A surface that mixes long, positively charged side chains with exposed hydrophobic ones poses two problems for a binder: it must cover the nonpolar groups, and it must compensate any charge that it takes out of water. The SiaC family regulatory phosphoprotein domain-containing protein from Bacteroidota presented such a site, along a helix and the neighbouring loop and strands.

Target sequence: MPEKLIIDSTEDTPKVIFDAENKIFQISERSLPENAIGFYESLLNWLTQYSKNPIELTIFDFKLEYFNTASAKQIAKILLILENIGKKKNVVINWYFKKEDADMLSSGTRFSKLINLNFNFAEY

Starting antibody Fv: VH: QVQLVQSGAEVKKPGASVKVSCKAFGYTFTDYLIHWVRQAPGQGLEWVGWIGPEDGSTKYAQKFQGRVTMTRDTSISTAYMELSRLRSDDTAVYYCARDLEEDDPGIFAVWGQGTMVTVSS VL: DIQMTQSPSSVSASVGDRVTIACRASQDINKYLNWYQQRPGKAPQLLIYAADKLQSGVPSRFSGSGSGTDFTLTINSLQPEDFATYYCQQDLRLPSTFGGGTKLEIK

This is the structural model for those sequences.
């Protein structure tokens, strides 16, 4: 069980809470990092270690107001790790989108059709 | 130019298996999912599942889970659907279909001609 | 699963008529609604995607409208080649599901 990973948001990078002890897995706010690979490296490393001994039910929240194309590629990698966890434990994705944000709904919908995980879509 | 060509009609007995092929032409086979959709005689359309030809990943409708297997051979740009433990209510035309766009599944822009599978005792 | 209900199940019309076909989803599907035409003995063909976008090569007499749960396919000034069965389909969630079809027959 890896130590919790908490990253405060900036203008261009999301808030991250990965806390398996308290069953909180969340990426929120905005993702526009200049170096998406560099920013997401610690998230991917954390999830890879977590995948070795995951809890029985992982509920993972994506509550992103916006993300760029480079971030979308990293989010896809996160979802692939979670899909692999889903082969042995329960994983549910909560994809949040604002009422008027057709682009955010579209992004989550595309992921949900390609990733073998249960997606719940929540308007906020 | 873009075309999907399917194997010919099949007649099977209950309990048997059938394997239908779908050969792709006119585009890069590994760039798009291949979906399978069936239509019982005089009935509507039913989605069976998809295969991603690049990595061979699949997603099946729960109704078919455990009885359907989708595979592909990228060297000949061909997708396959195998349905096992056939029942009389599996009698249908089976279509393969390709999406309109690479990364937006579910809009079936290109269809094979269909393969009639008849299951009778 | 999301159920798709089409009405009417059949309609008789004459060349030149305007025909409207309805499709209702059992839950909100936003604009993730597609329309297909199927001639007897043929594969379906995509007409409309994303509720109101015309597929390449489809005549402008076809149009789609709606969002949420209620959708409409409209055919203005019917032509002889338009006599076929029409299906709606939601692609918001898997399994993707189709309406029961509307058969359009010549009067």
């Amino acid at each position: 069980m890896p130590e919790k990973l908490i990253i405060d948001s900036t203008e261009d990078t999301p808030k991250v809470i990965f806390d398996a002890e308290n069953k909180i897995f969340q990426i929120s706010e905005r993702s526009l990092p200049e170096n998406a690979i560099g920013f997401y490296e610690s998230l991917l490393n954390w999830l890879t270690q977590y995948s070795k001994n995951p809890i029985e039910l992982t509920i993972f929240d994506f509550k992103l107001e916006y993300f760029n194309t480079a971030s979308a590629k990293q989010i896809a990698k996160i979802l692939l790790i979670l899909e692999n966890i889903g082969k042995k434990k329960n994983v549910v994705i909560n994809w949040y989108f604002k009422k008027e944000d057709a682009d955010m709904l579209s992004s989550g919908t595309r992921f949900s059709k390609l990733i073998n995980l249960n997606f719940n879509f929540a308007e906020y | 130019q873009v075309q999907l060509v399917q194997s010919g009609a099949e007649v099977k007995k209950p309990g048997a298996s059938v394997k239908v092929s779908c050969k792709a032409f006119g585009y890069t086979f590994t760039d798009y999912l291949i979906h399978w959709v069936r239509q019982a005689p005089g009935q509507g359309l039913e989605w069976v599942g998809w295969i991603g030809p690049e990595d061979g990943s699949t997603k099946y409708a729960q109704k078919f889970q455990g009885r359907v297997t989708m595979t592909r051979d990228t060297s000949i740009s061909t997708a396959y659907m195998e349905l096992s433990r056939l029942r009389s209510d599996d009698t249908a035309v089976y279509y393969c279909a390709r999406d309109l766009e690479e990364d937006d599944p579910g809009i079936f822009a290109v269809w094979g001609q269909g393969t009639m599978v008849t299951v009778s005792s | 699963d999301i159920q798709m209900t089409q009405s009417p199940s059949s309609v008789s019309a004459s060349v030149g008529d305007r025909v409207t076909i309805a499709c209702r989803a059992s839950q909100d599907i936003n604009k993730y609604l597609n329309w297909y035409q199927q001639r007897p003995g043929k594969a379906p063909q995509l007409l409309i995607y994303a509720a109101d976008k015309l597929q390449s090569g489809v005549p402008s007499r076809f149009s789609g409208s709606g969002s949420g749960t209620d959708f409409t396919l409209t055919i203005n000034s019917l032509q002889p080649e338009d006599f076929a069965t029409y299906y709606c389909q939601q692609d918001l969630r898997l399994p993707s599901t189709f309406g029961g079809g509307t058969k359009l027959e010549i009067k």

Every structure and outcome here reflects a computational prediction of the interface, and none was measured in a laboratory. Numbering is sequential along each chain. Antibody residues are marked heavy or light, and all others belong to the target.

At the start, target K113 lay among light D91, light L94, heavy W50 and heavy P105. Heavy D104 paired with R110, heavy K59 reached the loop at I115 and N116, and the light chain also touched L105, T109 and F121. This design was the first baseline, to be replaced only by a better variant.

## Step 1: light L94Y

Predicted binding went down with light L94Y. The leucine, in CDR-L3, had rested against target K113, whereas the tyrosine variant could not be placed reliably. The ring may have been too bulky for this space.

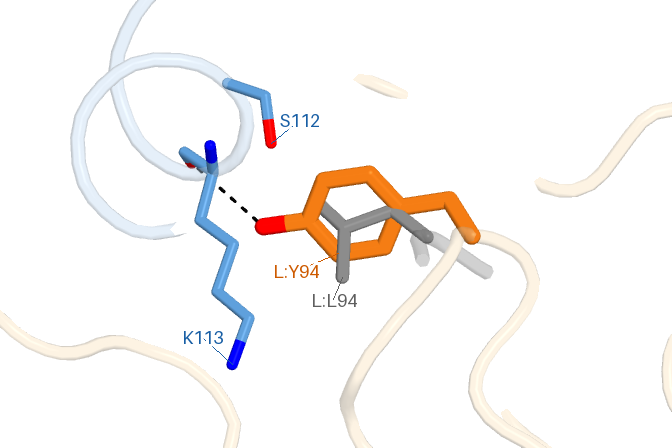
Light L94Y near target S112 and K113, with the old side chain in gray, the new one in orange and target residues in blue. Throughout, dashed lines are the polar contacts of just the one model drawn; the text follows the consensus of the predictions, so the two can differ.

## Step 2: light L92F

With light L92F, modelled binding rose sharply. The leucine had only grazed T109, S112 and K113, but phenylalanine packed against T109 and F121, and neighbouring light R93 gained a hydrogen bond to the F119 backbone. An aromatic ring spanning helix and strand apparently outweighed the loss of contacts from heavy L33 to L114 and from heavy T58 to N116. This variant became the baseline.

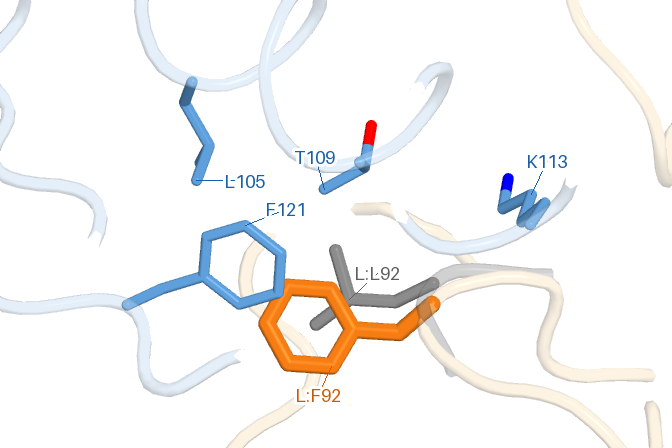
Light L92F with target L105, T109, K113 and F121.

## Step 3: heavy K59S and light D91Y/F92Y

The variant combining heavy K59S with light D91Y/F92Y was predicted to bind far more weakly than the baseline. Light D91 had formed a salt bridge with K113 and light F92 had covered T109 and F121, while heavy K59 made only glancing contacts. No dependable pose remained. Removing the carboxylate was a plausible cause, although the three effects could not be separated.

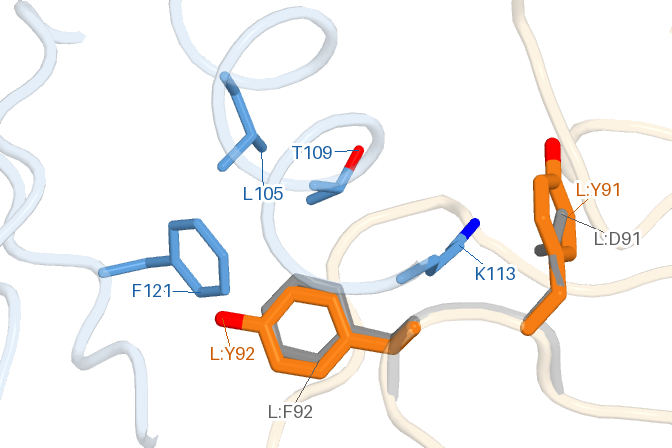
Light D91Y/F92Y laid onto the earlier design's pose, beside target L105, T109, K113 and F121.

## Step 4: heavy D104Y

The computed interface for heavy D104Y was much worse than that of the baseline. There, this CDR-H3 aspartate had lain against R110 and formed a salt bridge with K113. Tyrosine left the complex uncertain, suggesting that a large neutral ring was a poor substitute for an acid beside two positive charges.

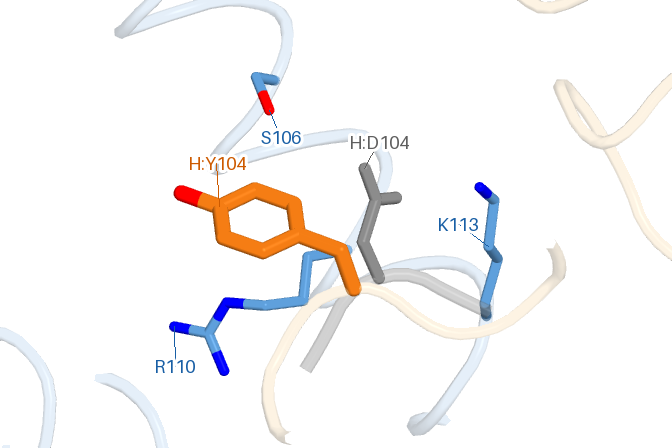
Heavy D104Y with target S106, R110 and K113.

## Step 5: heavy P105Y and light D52N/L94S

Predicted binding fell steeply with heavy P105Y and light D52N/L94S. The proline had packed against K113 and L114 and hydrogen-bonded to K113 through its backbone. Light L94 had also touched K113, while light D52 had no consistent partner. The variant lacked a credible pose, perhaps because two neighbours of that lysine changed at once.

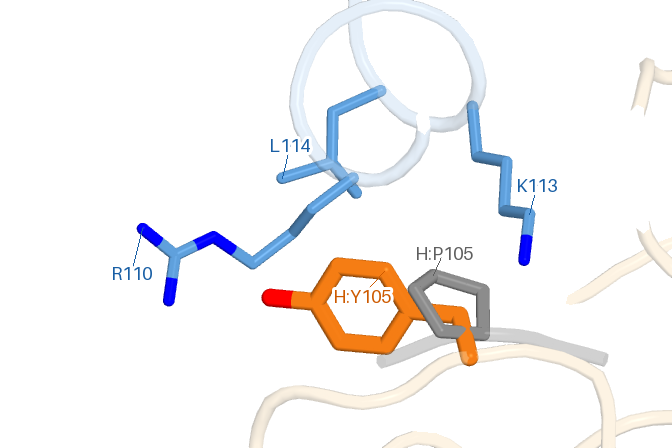
Heavy P105Y with target R110, K113 and L114.

## Step 6: light R93K

Given light R93K, modelled binding stayed about level. Arginine had bonded to the F119 backbone and leaned on F121, whereas lysine only brushed F119. The thinner contacts did not explain the level result, and the baseline was retained.

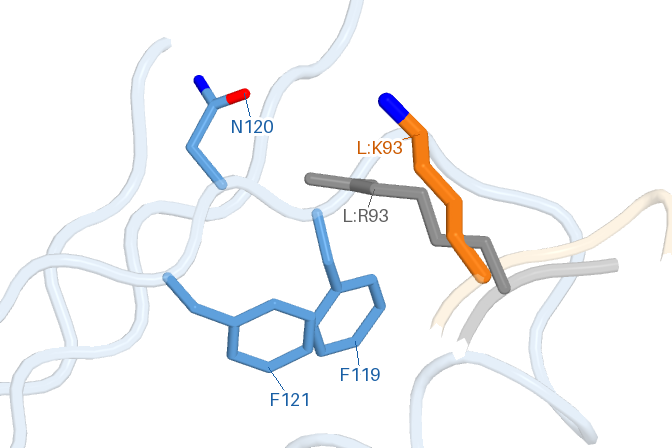
Light R93K beside target F119, N120 and F121.

## Step 7: heavy E102K and light N30Y/R93K

In the variant with heavy E102K and light N30Y/R93K, predicted binding was stronger than in the baseline. Light N30, in CDR-L1, had touched L105, and tyrosine extended that contact to F97. Heavy position 102 had no lasting contact before or after, and light K93 again only skimmed F119.

Since light R93K alone had been neutral, wider hydrophobic coverage by the tyrosine was the likeliest explanation, though the charge reversal of heavy E102K could have contributed. All three mutations were carried forward.

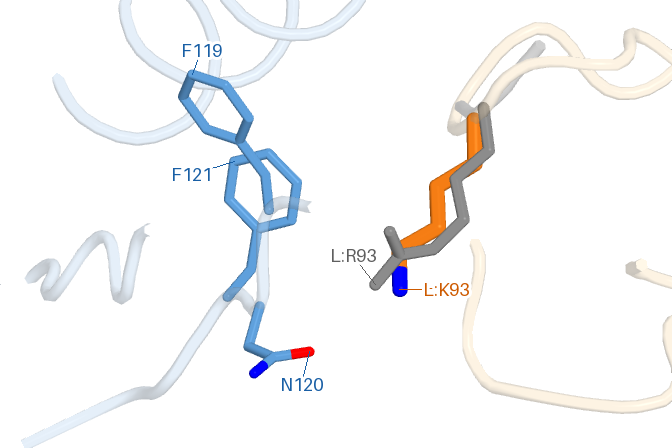
Light R93K, one of this step's mutations, with target F119, N120 and F121.

## Step 8: heavy K59I

Heavy K59I gave a better computed interface than the baseline. The CDR-H2 lysine had hydrogen-bonded to the backbone of S112 and I115 and touched N116. Isoleucine instead packed against L114, I115 and N116, probably covering this partly nonpolar patch without the cost of taking a charge out of water. The mutation joined the baseline.

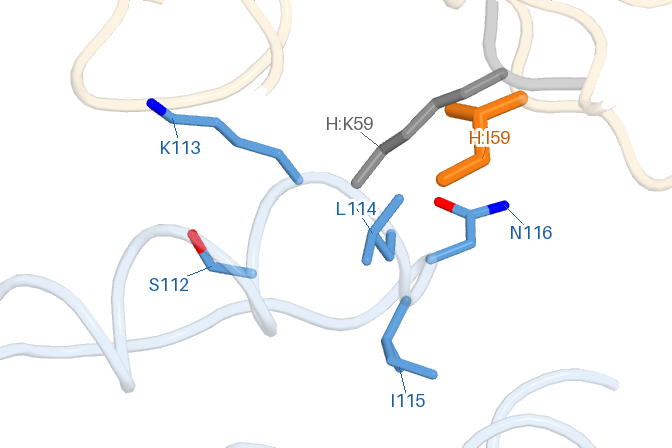
Heavy K59I with target residues S112 through N116.

## Step 9: light L94S

Expected binding went far down with light L94S. Serine kept no regular contact where leucine had met K113. Packing was also lost between heavy L33 and L114, heavy I59 and I115, and light K93 and F121, which suggested that the leucine helped to seat both chains.

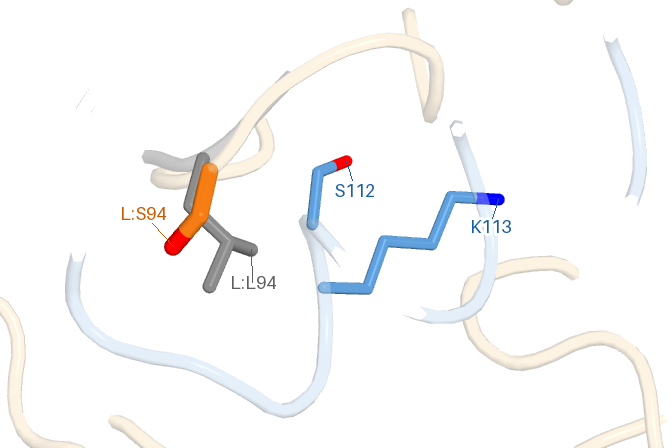
Light L94S near target S112 and K113.

## Step 10: heavy I59K/E101T and light S96T

With heavy I59K/E101T and light S96T, modelled binding dropped. The restored lysine exchanged isoleucine's packing for a hydrogen bond to the I115 backbone, and light K93 lost the contacts with F119 and F121 that it made in this baseline. The other two mutated positions had no stable contacts, so the reversal of step 8 was the probable cause.

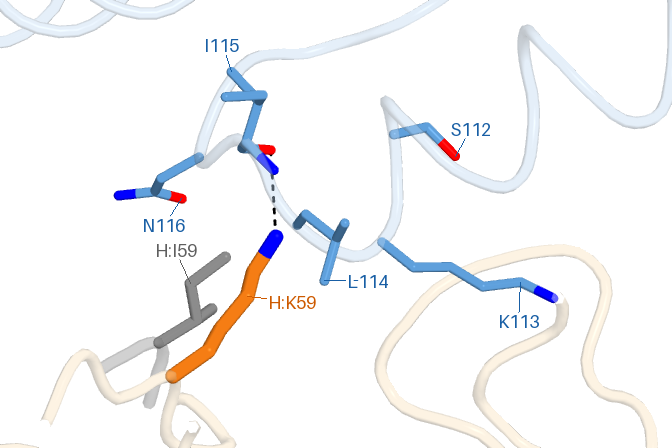
Heavy I59K with target residues S112 through N116.

## Step 11: light S96T

The light S96T variant was predicted to bind about as strongly as the baseline. Neither serine nor threonine engaged the target consistently, although heavy L33 lost its contact with L114. The mutation was not kept, and its neutrality supported the reading of step 10.

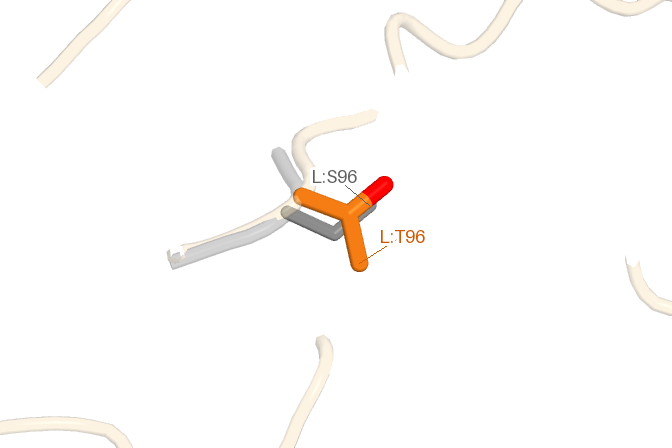
Light S96T, with no target residue close enough to be drawn.

## Step 12: heavy D103E

The computed interface for heavy D103E roughly equalled that of the baseline. Aspartate had scarcely reached R110, while glutamate hydrogen-bonded to it through its own backbone. The extra bond brought no evident benefit, and the baseline stood.

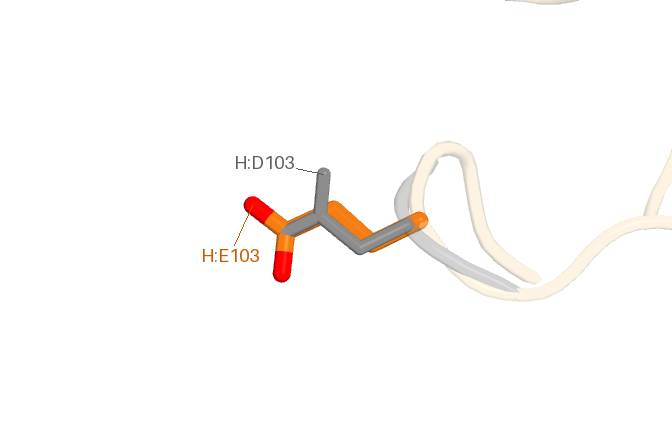
Heavy D103E, with no target residue within drawing range.

## Step 13: heavy W50Y

Predicted binding declined with heavy W50Y. Tyrosine preserved the hydrogen bond from this CDR-H2 position to the K113 backbone but lost tryptophan's packing against L114, and heavy I59 lost contact with I115. The broader indole ring seemed to matter as a surface as well as a donor.

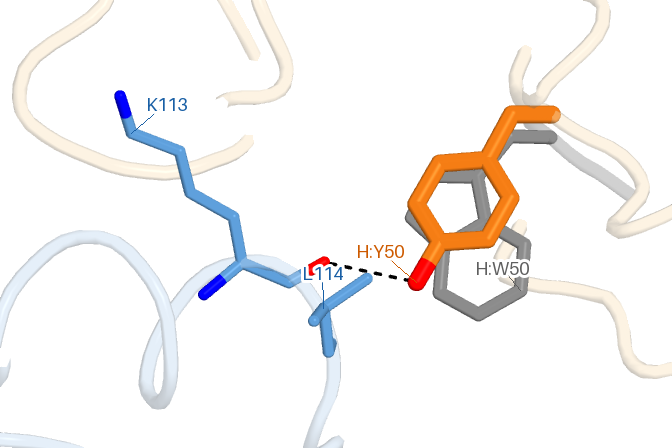
Heavy W50Y with target K113 and L114.

## Step 14: light D91W

Given light D91W, modelled binding dropped sharply. The backbone hydrogen bond to K113 survived, but the salt bridge disappeared and the antibody shifted. Heavy W50 lost its hold on K113 and L114, and heavy L33 also parted from L114. Lost charge and added bulk could both have been responsible.

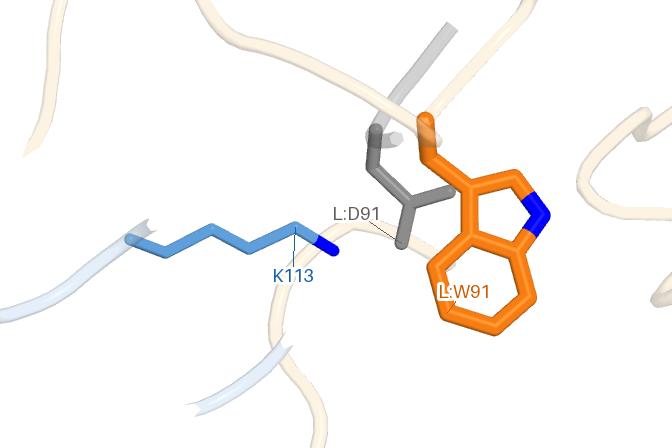
Light D91W beside target K113.

## Step 15: heavy D103G

In the heavy D103G variant, expected binding was about as strong as in the baseline. Aspartate had grazed R110, glycine grazed R110 and L114, and heavy L33 no longer packed against L114. Together with step 12, this implied that the side chain at heavy position 103 contributed little. The mutation was not adopted.

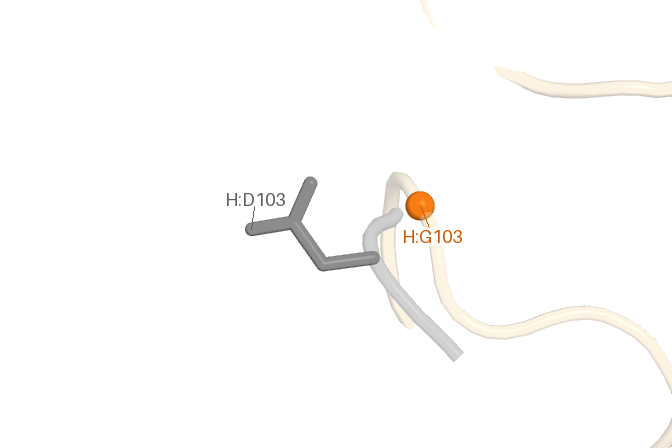
Heavy D103G, with no target residue near enough to appear.

## Step 16: light Y32D

Light Y32D gave a far worse computed interface than the baseline. The CDR-L1 tyrosine had covered L105 and T109 and hydrogen-bonded to T109. With aspartate, no reliable arrangement emerged. A short, charged side chain was presumably ill suited to this uncharged patch of the helix.

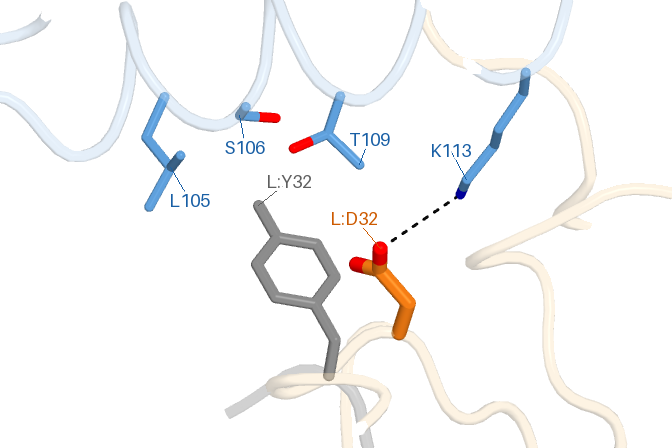
Light Y32D with target L105, S106, T109 and K113.

## Step 17: light Y32M

Predicted binding fell a long way with light Y32M. Methionine still packed against L105 and T109, but the hydrogen bond to T109 was gone, as was the salt bridge from light D91 to K113. Hydrophobic contact alone appeared insufficient, and the tyrosine may also have helped to organize the neighbouring ion pair.

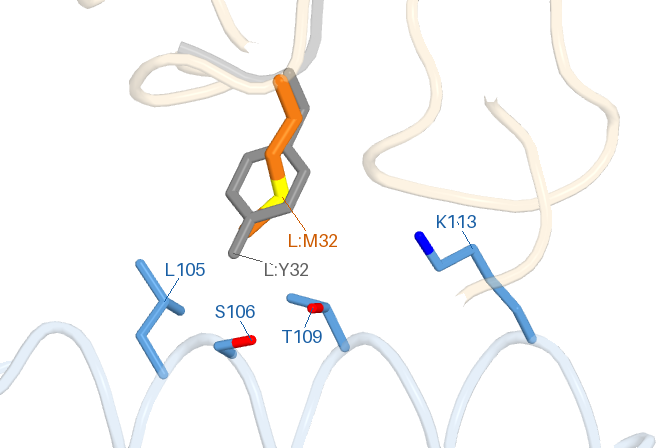
Light Y32M with target L105, S106, T109 and K113.

## The resulting design

The best design was the baseline set in step 8, which carried heavy K59I/E102K and light N30Y/L92F/R93K. Its interface was modelled with confidence, and it was predicted to bind far better than the start.

Final sequence: VH: QVQLVQSGAEVKKPGASVKVSCKAFGYTFTDYLIHWVRQAPGQGLEWVGWIGPEDGSTIYAQKFQGRVTMTRDTSISTAYMELSRLRSDDTAVYYCARDLEKDDPGIFAVWGQGTMVTVSS VL: DIQMTQSPSSVSASVGDRVTIACRASQDIYKYLNWYQQRPGKAPQLLIYAADKLQSGVPSRFSGSGSGTDFTLTINSLQPEDFATYYCQQDFKLPSTFGGGTKLEIK

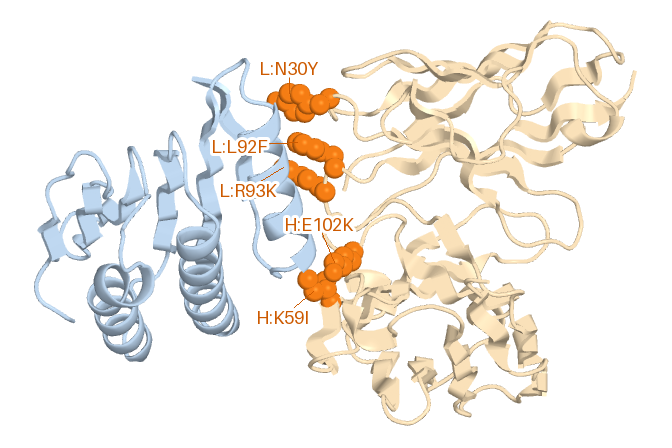
The whole final complex, with the target in pale blue, the antibody in pale orange and side chains that differ from the start as orange spheres.

The predictions favored a binder that enclosed target K113, with an aspartate at light 91 to pair with its charge, a leucine at light 94 to lie against it, and a tryptophan at heavy 50 to bond to its backbone while covering L114. They also favored an acid at heavy 104, near R110 and K113, and a tyrosine at light 32 that both packed and hydrogen-bonded at T109. Heavy P105 completed this core, although it was never varied alone.

Around the core, predicted binding benefited from wider nonpolar contact: phenylalanine at light 92 against T109 and F121, isoleucine at heavy 59 along L114 to N116, and probably tyrosine at light 30 against F97 and L105. Heavy 103, light 93 and light 96 tolerated the substitutions tried.

The changes to avoid, on these predictions, were aromatic rings in place of the acids at light 91 and heavy 104, a bulkier or a small polar residue at light 94, a smaller ring at heavy 50, and an acid or a flexible nonpolar chain at light 32.